Q: The target is the bacterial putative septation protein SpoVG: MRITEVKVLPVDGDEKLKAYVTVKLDDCFVIRDMKVIKGTTGFFVAMPAKKMKDGTYRDLVHPLDKPTRQMLEDLVMDEYKKIQPTGHSDTAYSKAV

The starting binder is: HLLMRRRVARNLFRRLRKYMGESGSVRMDRMREQAEKLISELEKNPGDEKVLAELIKLLKGLAEDVEDIAEIMEKDNKKNQ

Structure prediction before any mutation:
């Protein structure tokens, strides 16, 4: 399974929600409504999630292993940084191969 | 007292996991790993108030982020997408 496209749509005027993200897998499957969020503990990528009756959220889509999880986050954050004019100053996230 | 503050931190972490449910997200794993690292450092140096304060700050920040994410998700789930 390969991530073949990452589309980042920046959100202006929100200090927490920084972007919506769409990814395409093998050019034949799409995941919409991922988000780049600036949290108190750093930037992170949130998956699409559903609110359960007890008030908790469950991811509808998510990576099942750590290498895939890291690869997805890295690709999304790399794309987010490309569309930021000076994103290197606001990002504490390090790139991983 | 360090023992009480450790108990408060553990209870806060347990509450946050409940609000996030059984998420397999990168966010949950990364923050869990950071919290576990700080807990491990406290086991080595139980009287290290700096590490305990850092753990409490991390968990409070996580709680704020969870609440903010819940608000963001609530907007999206109500078809304002």
């Amino acid at each position: 399974m390969r991530i073949t496209e990452v589309k980042v749509l920046p959100v202006d005027g929100d200090e927490k929600l920084k972007a919506y993200v769409t990814v395409k897998l093998d050019d034949c499957f799409v995941i919409r409504d991922m988000k780049v969020i600036k949290g108190t503990t750093g930037f992170f990528v949130a998956m699409p999630a559903k609110k359960m009756k007890d008030g908790t959220y469950r991811d509808l889509v998510h990576p099942l292993d750590k290498p895939t999880r890291q690869m997805l986050e890295d690709l999304v954050m790399d794309e987010y940084k490309k569309i930021q004019p000076t994103g290197h100053s606001d990002t504490a996230y390090s790139k991983a191969v | 007292h360090l023992l009480m503050r450790r108990r408060v931190a553990r209870n806060l972490f347990r509450r946050l996991r409940k609000y996030m449910g059984e998420s397999g997200s990168v966010r949950m794993d990364r923050m869990r790993e950071q919290a576990e690292k700080l807990i491990s450092e406290l086991e080595k140096n139980p009287g290290d108030e700096k590490v305990l304060a850092e753990l409490i700050k991390l968990l409070k920040g996580l709680a704020e982020d969870v609440e903010d994410i819940a608000e963001i998700m609530e907007k999206d789930n109500k078809k304002n997408q």

A: Every structure and outcome here is a computed prediction, with no binding measurements behind it.

Q: I'm tempted to skip the first round's mutation, lysine 75 to arginine. Would I miss a better binder?

A: No, predicted binding is about the same. Neither version settles convincingly on the target, so there are no contacts to compare.

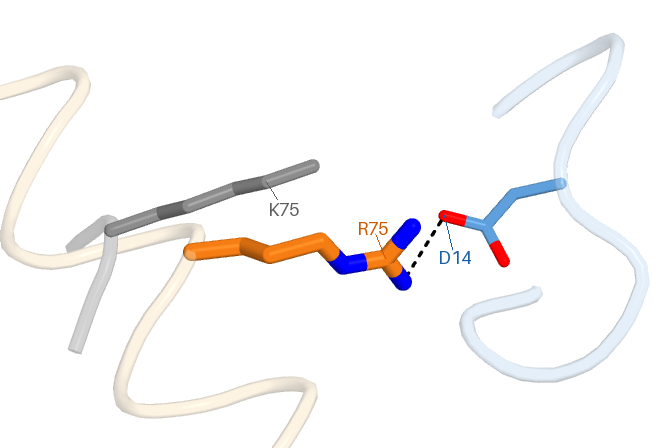
Lysine 75 to arginine near target Asp14, with the old side chain gray, the new one orange and the target blue. Only one of the repeated predictions is pictured each time, with dashes for its possible hydrogen bonds; only those that persist from model to model count as bonds in the text.

Q: Does the serine 23 to glycine variant hold on more tightly?

A: Seemingly not; its modelled grip stays similar. With either residue in this loop, the binder's placement is uncertain.

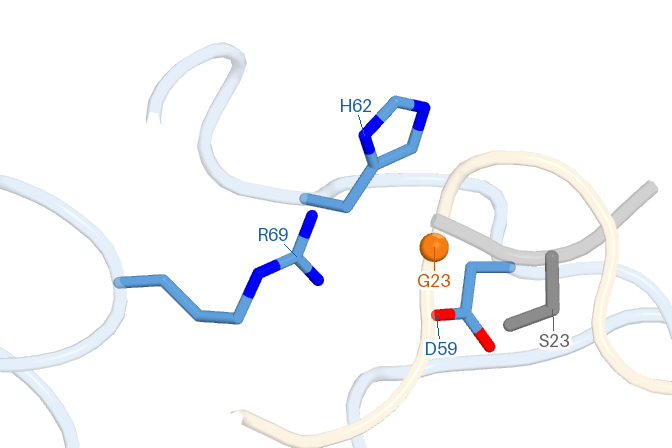
Serine 23 to glycine, with target Asp59, His62 and Arg69.

Q: If we swap in isoleucine 72 to aspartate, does the binder hold on any differently?

A: Yes, it is predicted to lose hold. A charge replaces a hydrophobic side chain in helix 3, but without a reliable placement the cause is unclear.

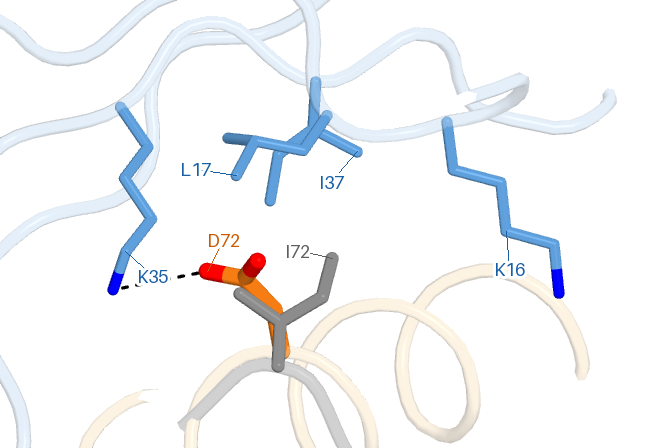
Isoleucine 72 to aspartate, with target Lys16, Leu17, Lys35 and Ile37.

Q: True or false: arginine 27 to glutamine would outperform the starting design.

A: True, it is predicted to, and it becomes the best design so far. The binder now has a definite placement. Its Gln27, in helix 2, hydrogen-bonds to the backbone of target Thr41 and lies against Gly42, Phe43 and Phe44. A shorter, neutral side chain may fit this stretch better than arginine.

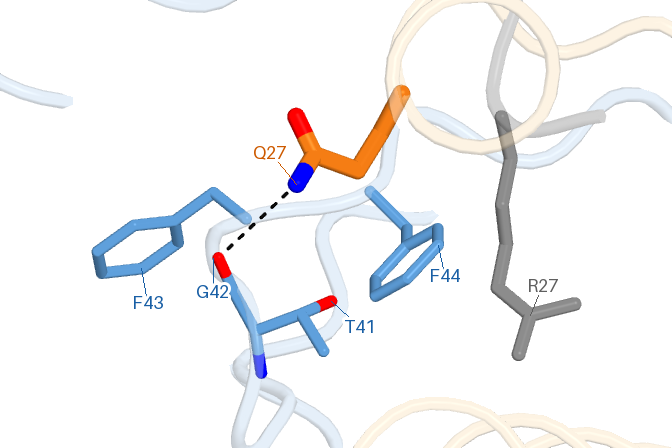
Arginine 27 to glutamine, with target Thr41, Gly42, Phe43 and Phe44.

Q: Would dropping aspartate 65 to threonine from the panel mean missing a better binder?

A: No, drop it; predicted binding declines. The binder's Asp65, in helix 3, nestles against target Gly39, Thr40, Thr41 and Phe44, hydrogen-bonding to the threonines' backbones and side chains. With the mutation, the placement becomes uncertain again.

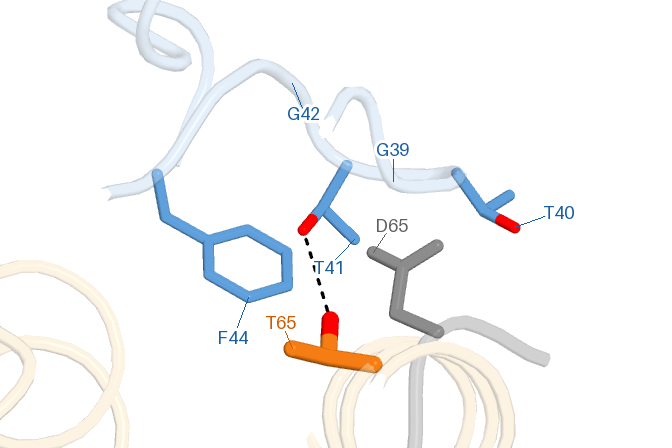
Aspartate 65 to threonine, with target Gly39, Thr40, Thr41 and Phe44.

Q: Does isoleucine 69 to threonine tighten the hold?

A: Seemingly not; the computed grip loosens. The binder's Ile69, in helix 3, rests on target Ile37 and Phe44, while threonine reaches only Ile37. Binder Gln27 also loses target Phe43, and binder Asp65 its bond to the Thr41 backbone, though binder Ala70 gains target Tyr57. The hydrophobic patch probably prefers the larger, nonpolar side chain.

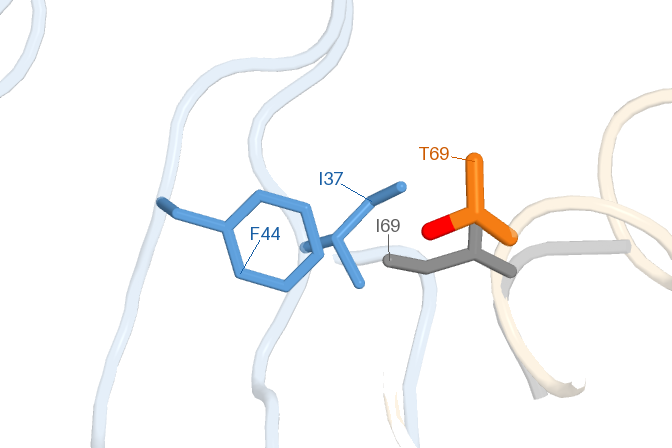
Isoleucine 69 to threonine, with target Ile37 and Phe44.

Q: If we swap in aspartate 65 to serine, does the hold change?

A: Yes, it is expected to weaken. As with threonine, aspartate's hydrogen bonds give way to an uncertain placement. Neither hydroxyl substitutes, suggesting that the target's Thr40 and Thr41 loop favors a carboxylate, a strong hydrogen-bond acceptor.

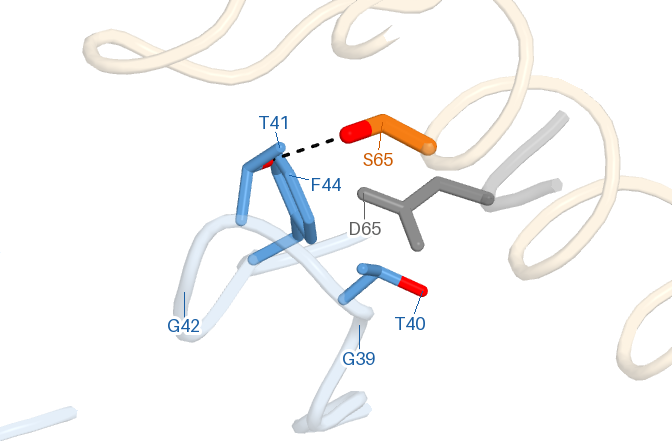
Aspartate 65 to serine, with target Gly39, Thr40, Thr41 and Phe44.

Q: True or false: glycine 24 to proline would outperform the best design so far.

A: True in the prediction, so it is carried forward. This loop position trades a backbone hydrogen bond to target Arg69 for a glancing touch. Binder Ser23 gains a hydrogen bond to the backbone of target Pro63, binder Asp29 moves its salt bridge from target Arg69 to Lys66, and binder Asp76 escapes the like charge of target Asp33. Proline's ring restricts the backbone and may steady a useful loop shape.

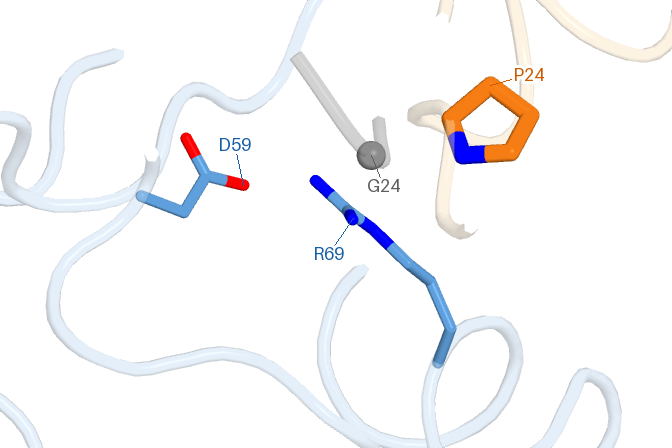
Glycine 24 to proline, with target Asp59 and Arg69.

Q: I'm tempted to leave out proline 24 to tryptophan. Would I miss an improvement?

A: No, modelled binding declines. Tryptophan leans on target Arg69 and restores the backbone hydrogen bond, but binder Ser23 loses target His62 and Pro63. Glycine and tryptophan both make that bond and both trail proline, so loop shape probably matters more.

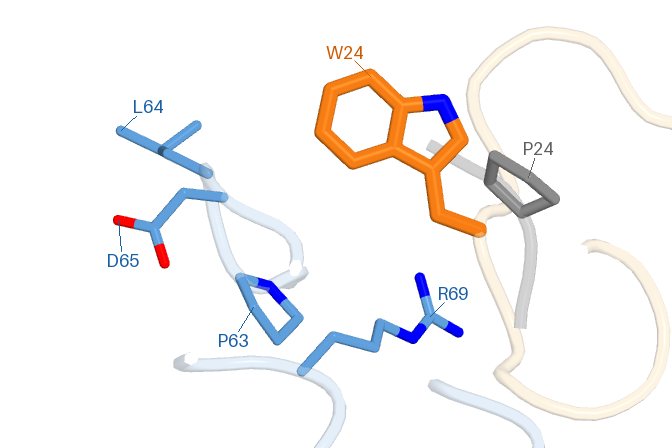
Proline 24 to tryptophan, with target Pro63, Leu64, Asp65 and Arg69.

Q: Does the glutamine 27 to histidine variant grip more tightly?

A: Seemingly not; its predicted grip loosens. Histidine keeps the hydrogen bonds to target Thr41 and the contacts from Gly42 to Phe44, and also presses against Thr41. Binder Ser23 loses its bond to target Pro63, but the local contacts don't explain the decline.

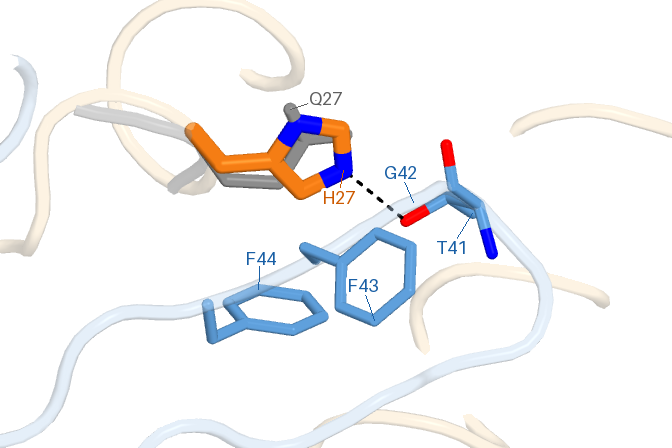
Glutamine 27 to histidine, with target Thr41, Gly42, Phe43 and Phe44.

Q: If we swap in arginine 5 to leucine, does the binder hold on differently?

A: Yes, it is predicted to hold on better, and this becomes the best design so far. Neither residue, in helix 1, makes lasting contact with the target, so the effect looks indirect. Binder Lys18 now meets target Thr56 and forms a backbone-to-backbone hydrogen bond with Tyr57, which binder Tyr19 also touches. Leucine may alter how the helix sits. The bond from binder Ser23 to target Pro63 disappears, so it seems dispensable.

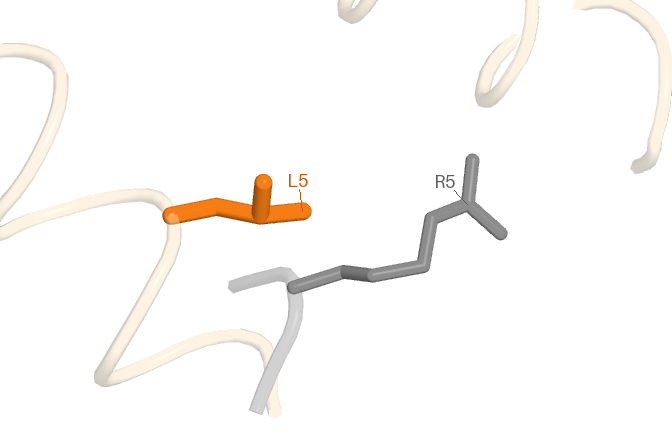
Arginine 5 to leucine, with the old binder laid onto the new pose and no target residue close enough to draw.

Q: True or false: lysine 75 to arginine, made in this design, would outperform it.

A: False, the two are predicted to tie. In helix 3, lysine has no steady partner, while arginine forms a salt bridge with target Asp14. Exposed charge pairs often add little because water competes for them, which may apply here. Lysine stays.

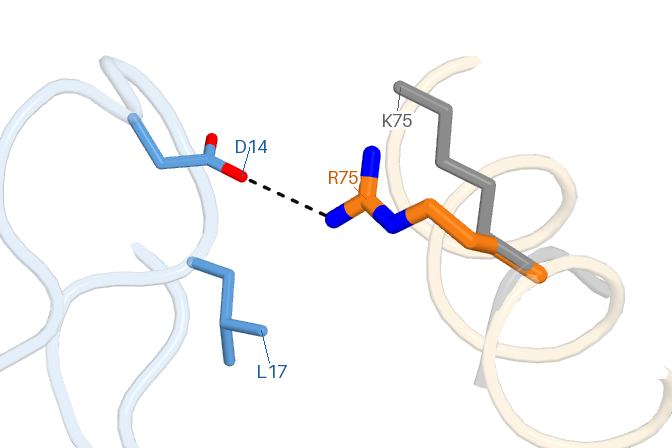
Lysine 75 to arginine, with target Asp14 and Leu17.

Q: Would skipping glutamate 22 to glycine cost me a better binder?

A: No, computed binding is about the same, so glutamate stays. Neither loop residue engages the target steadily. Binder Ser23 loses target His62 and binder Leu62 loses target Thr41, at no evident cost.

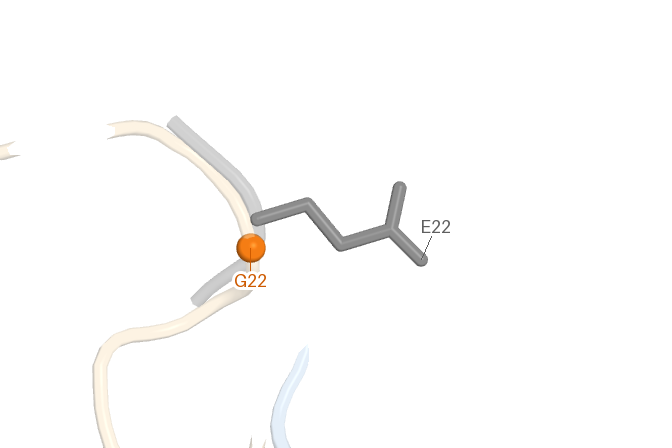
Glutamate 22 to glycine, with no target residue close enough to draw.

Q: Does serine 23 to glycine hold on more tightly in this round?

A: Seemingly not; the modelled grip stays similar, and serine remains. Glycine gives up the contact with target His62 and the side-chain bond to Arg69, but its backbone keeps Arg69 and adds Asp59. Binder Glu22 gains a salt bridge with target Arg58 as binder Asp29 loses its own with Lys66. The trades may cancel.

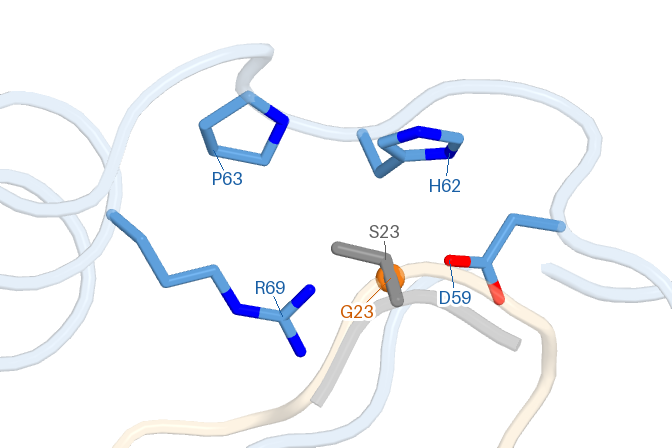
Serine 23 to glycine, with target Asp59, His62, Pro63 and Arg69.

Q: If we swap in methionine 31 to glutamate, is the hold any different?

A: Not really; the prediction is much as before, so methionine stays. This helix 2 position goes from resting on target Thr41 to hydrogen-bonding with it. Binder Gly61 and Asp65 gain bonds to target Thr40 while binder Glu64 loses its own. Binder Gln27 and Leu62 give up contacts at target Thr41, and binder Met73 reaches target Lys35. It looks like an even exchange.

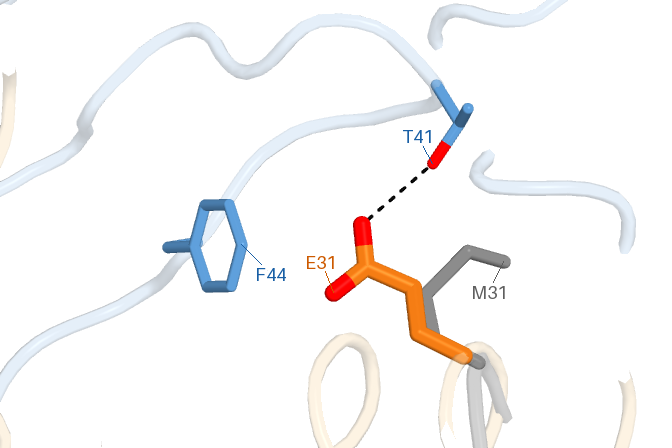
Methionine 31 to glutamate, with target Thr41.

Q: True or false: aspartate 29 to glutamate would beat the best design so far.

A: False, a tie is expected, and aspartate stays. The longer side chain in helix 2 only grazes target Lys66, and binder Leu62 slips off target Thr41. The lost salt bridge to Lys66 apparently contributes little.

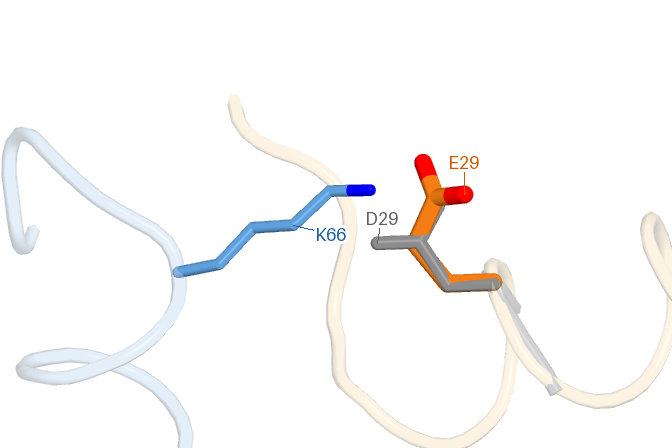
Aspartate 29 to glutamate, with target Lys66.

Q: I'm tempted to drop glutamate 74 to leucine. Would I be missing a better binder?

A: No, drop it; predicted binding declines. The binder's Glu74, in helix 3, forms a salt bridge with target Lys51 and lies against Tyr57, hydrogen-bonding to it. Leucine merely brushes both, and binder Asn77 loses Tyr57 too. This spot seems to need a polar partner.

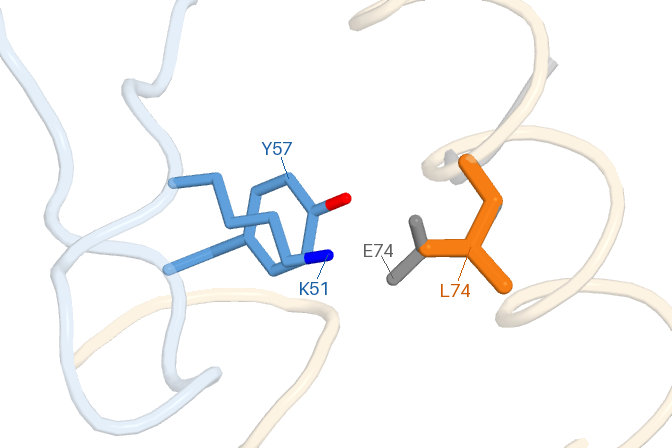
Glutamate 74 to leucine, with target Lys51 and Tyr57.

Q: Does glutamate 74 to glutamine hold on more tightly?

A: Seemingly not; the computed grip loosens. Despite its similar size, glutamine loses target Lys51 and hardly reaches Tyr57. Taken with leucine, this suggests that polarity alone is insufficient and the negative charge matters.

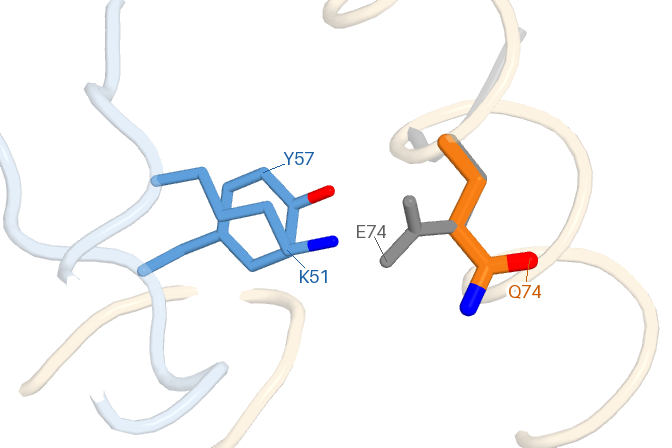
Glutamate 74 to glutamine, with target Lys51 and Tyr57.

Q: If we swap in glutamate 64 to leucine, does the hold change?

A: Not really; predicted binding is similar, so glutamate stays. In helix 3, a hydrogen bond to target Thr40 becomes a nonpolar contact. Threonine has both a hydroxyl and a methyl group, which may let it accept either.

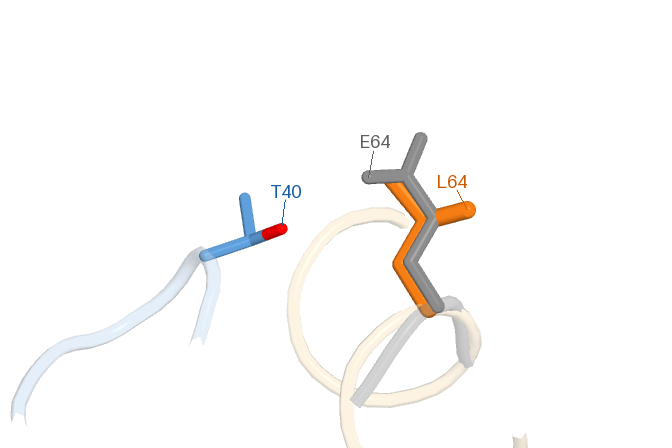
Glutamate 64 to leucine, with target Thr40.

Q: Which design is best overall?

A: The one combining arginine 27 to glutamine, glycine 24 to proline and arginine 5 to leucine. It is predicted to bind far better than the start, with a confidently modelled interface: HLLMLRRVARNLFRRLRKYMGESPSVQMDRMREQAEKLISELEKNPGDEKVLAELIKLLKGLAEDVEDIAEIMEKDNKKNQ

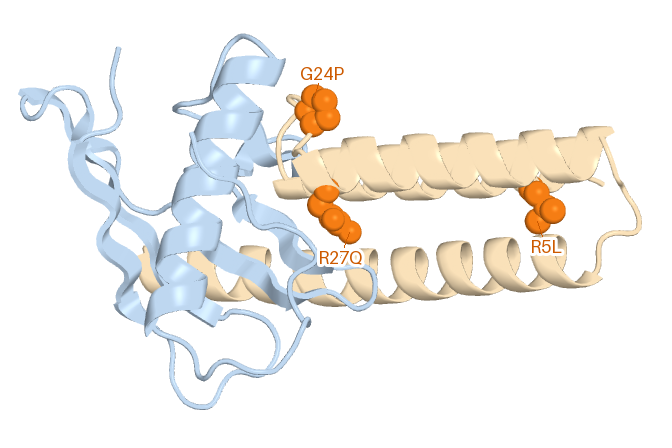
The final complex, with the target pale blue, the binder pale orange and the mutated side chains as orange spheres.

Q: What does this target want from a binder?

A: The predictions favor hydrogen-bonding partners for the target's Thr40 and Thr41 loop, specifically binder Asp65 and Gln27. Beside them, hydrophobic binder Ile69 covers target Ile37 and Phe44, and binder Ile72 lies against target Lys16, Leu17 and Ile37. They also favor a negatively charged binder Glu74 facing target Lys51 and Tyr57, with Pro24 and Leu5 apparently supporting the binder's fit indirectly.

On the binder, they disfavor small hydroxyl side chains at 65, threonine at 69, aspartate at 72, neutral replacements at 74, arginine or histidine at 27, and glycine or tryptophan at 24. Positions 22, 23, 29, 31, 64 and 75 tolerate the mutations tried, and an added contact alone does not ensure better predicted binding.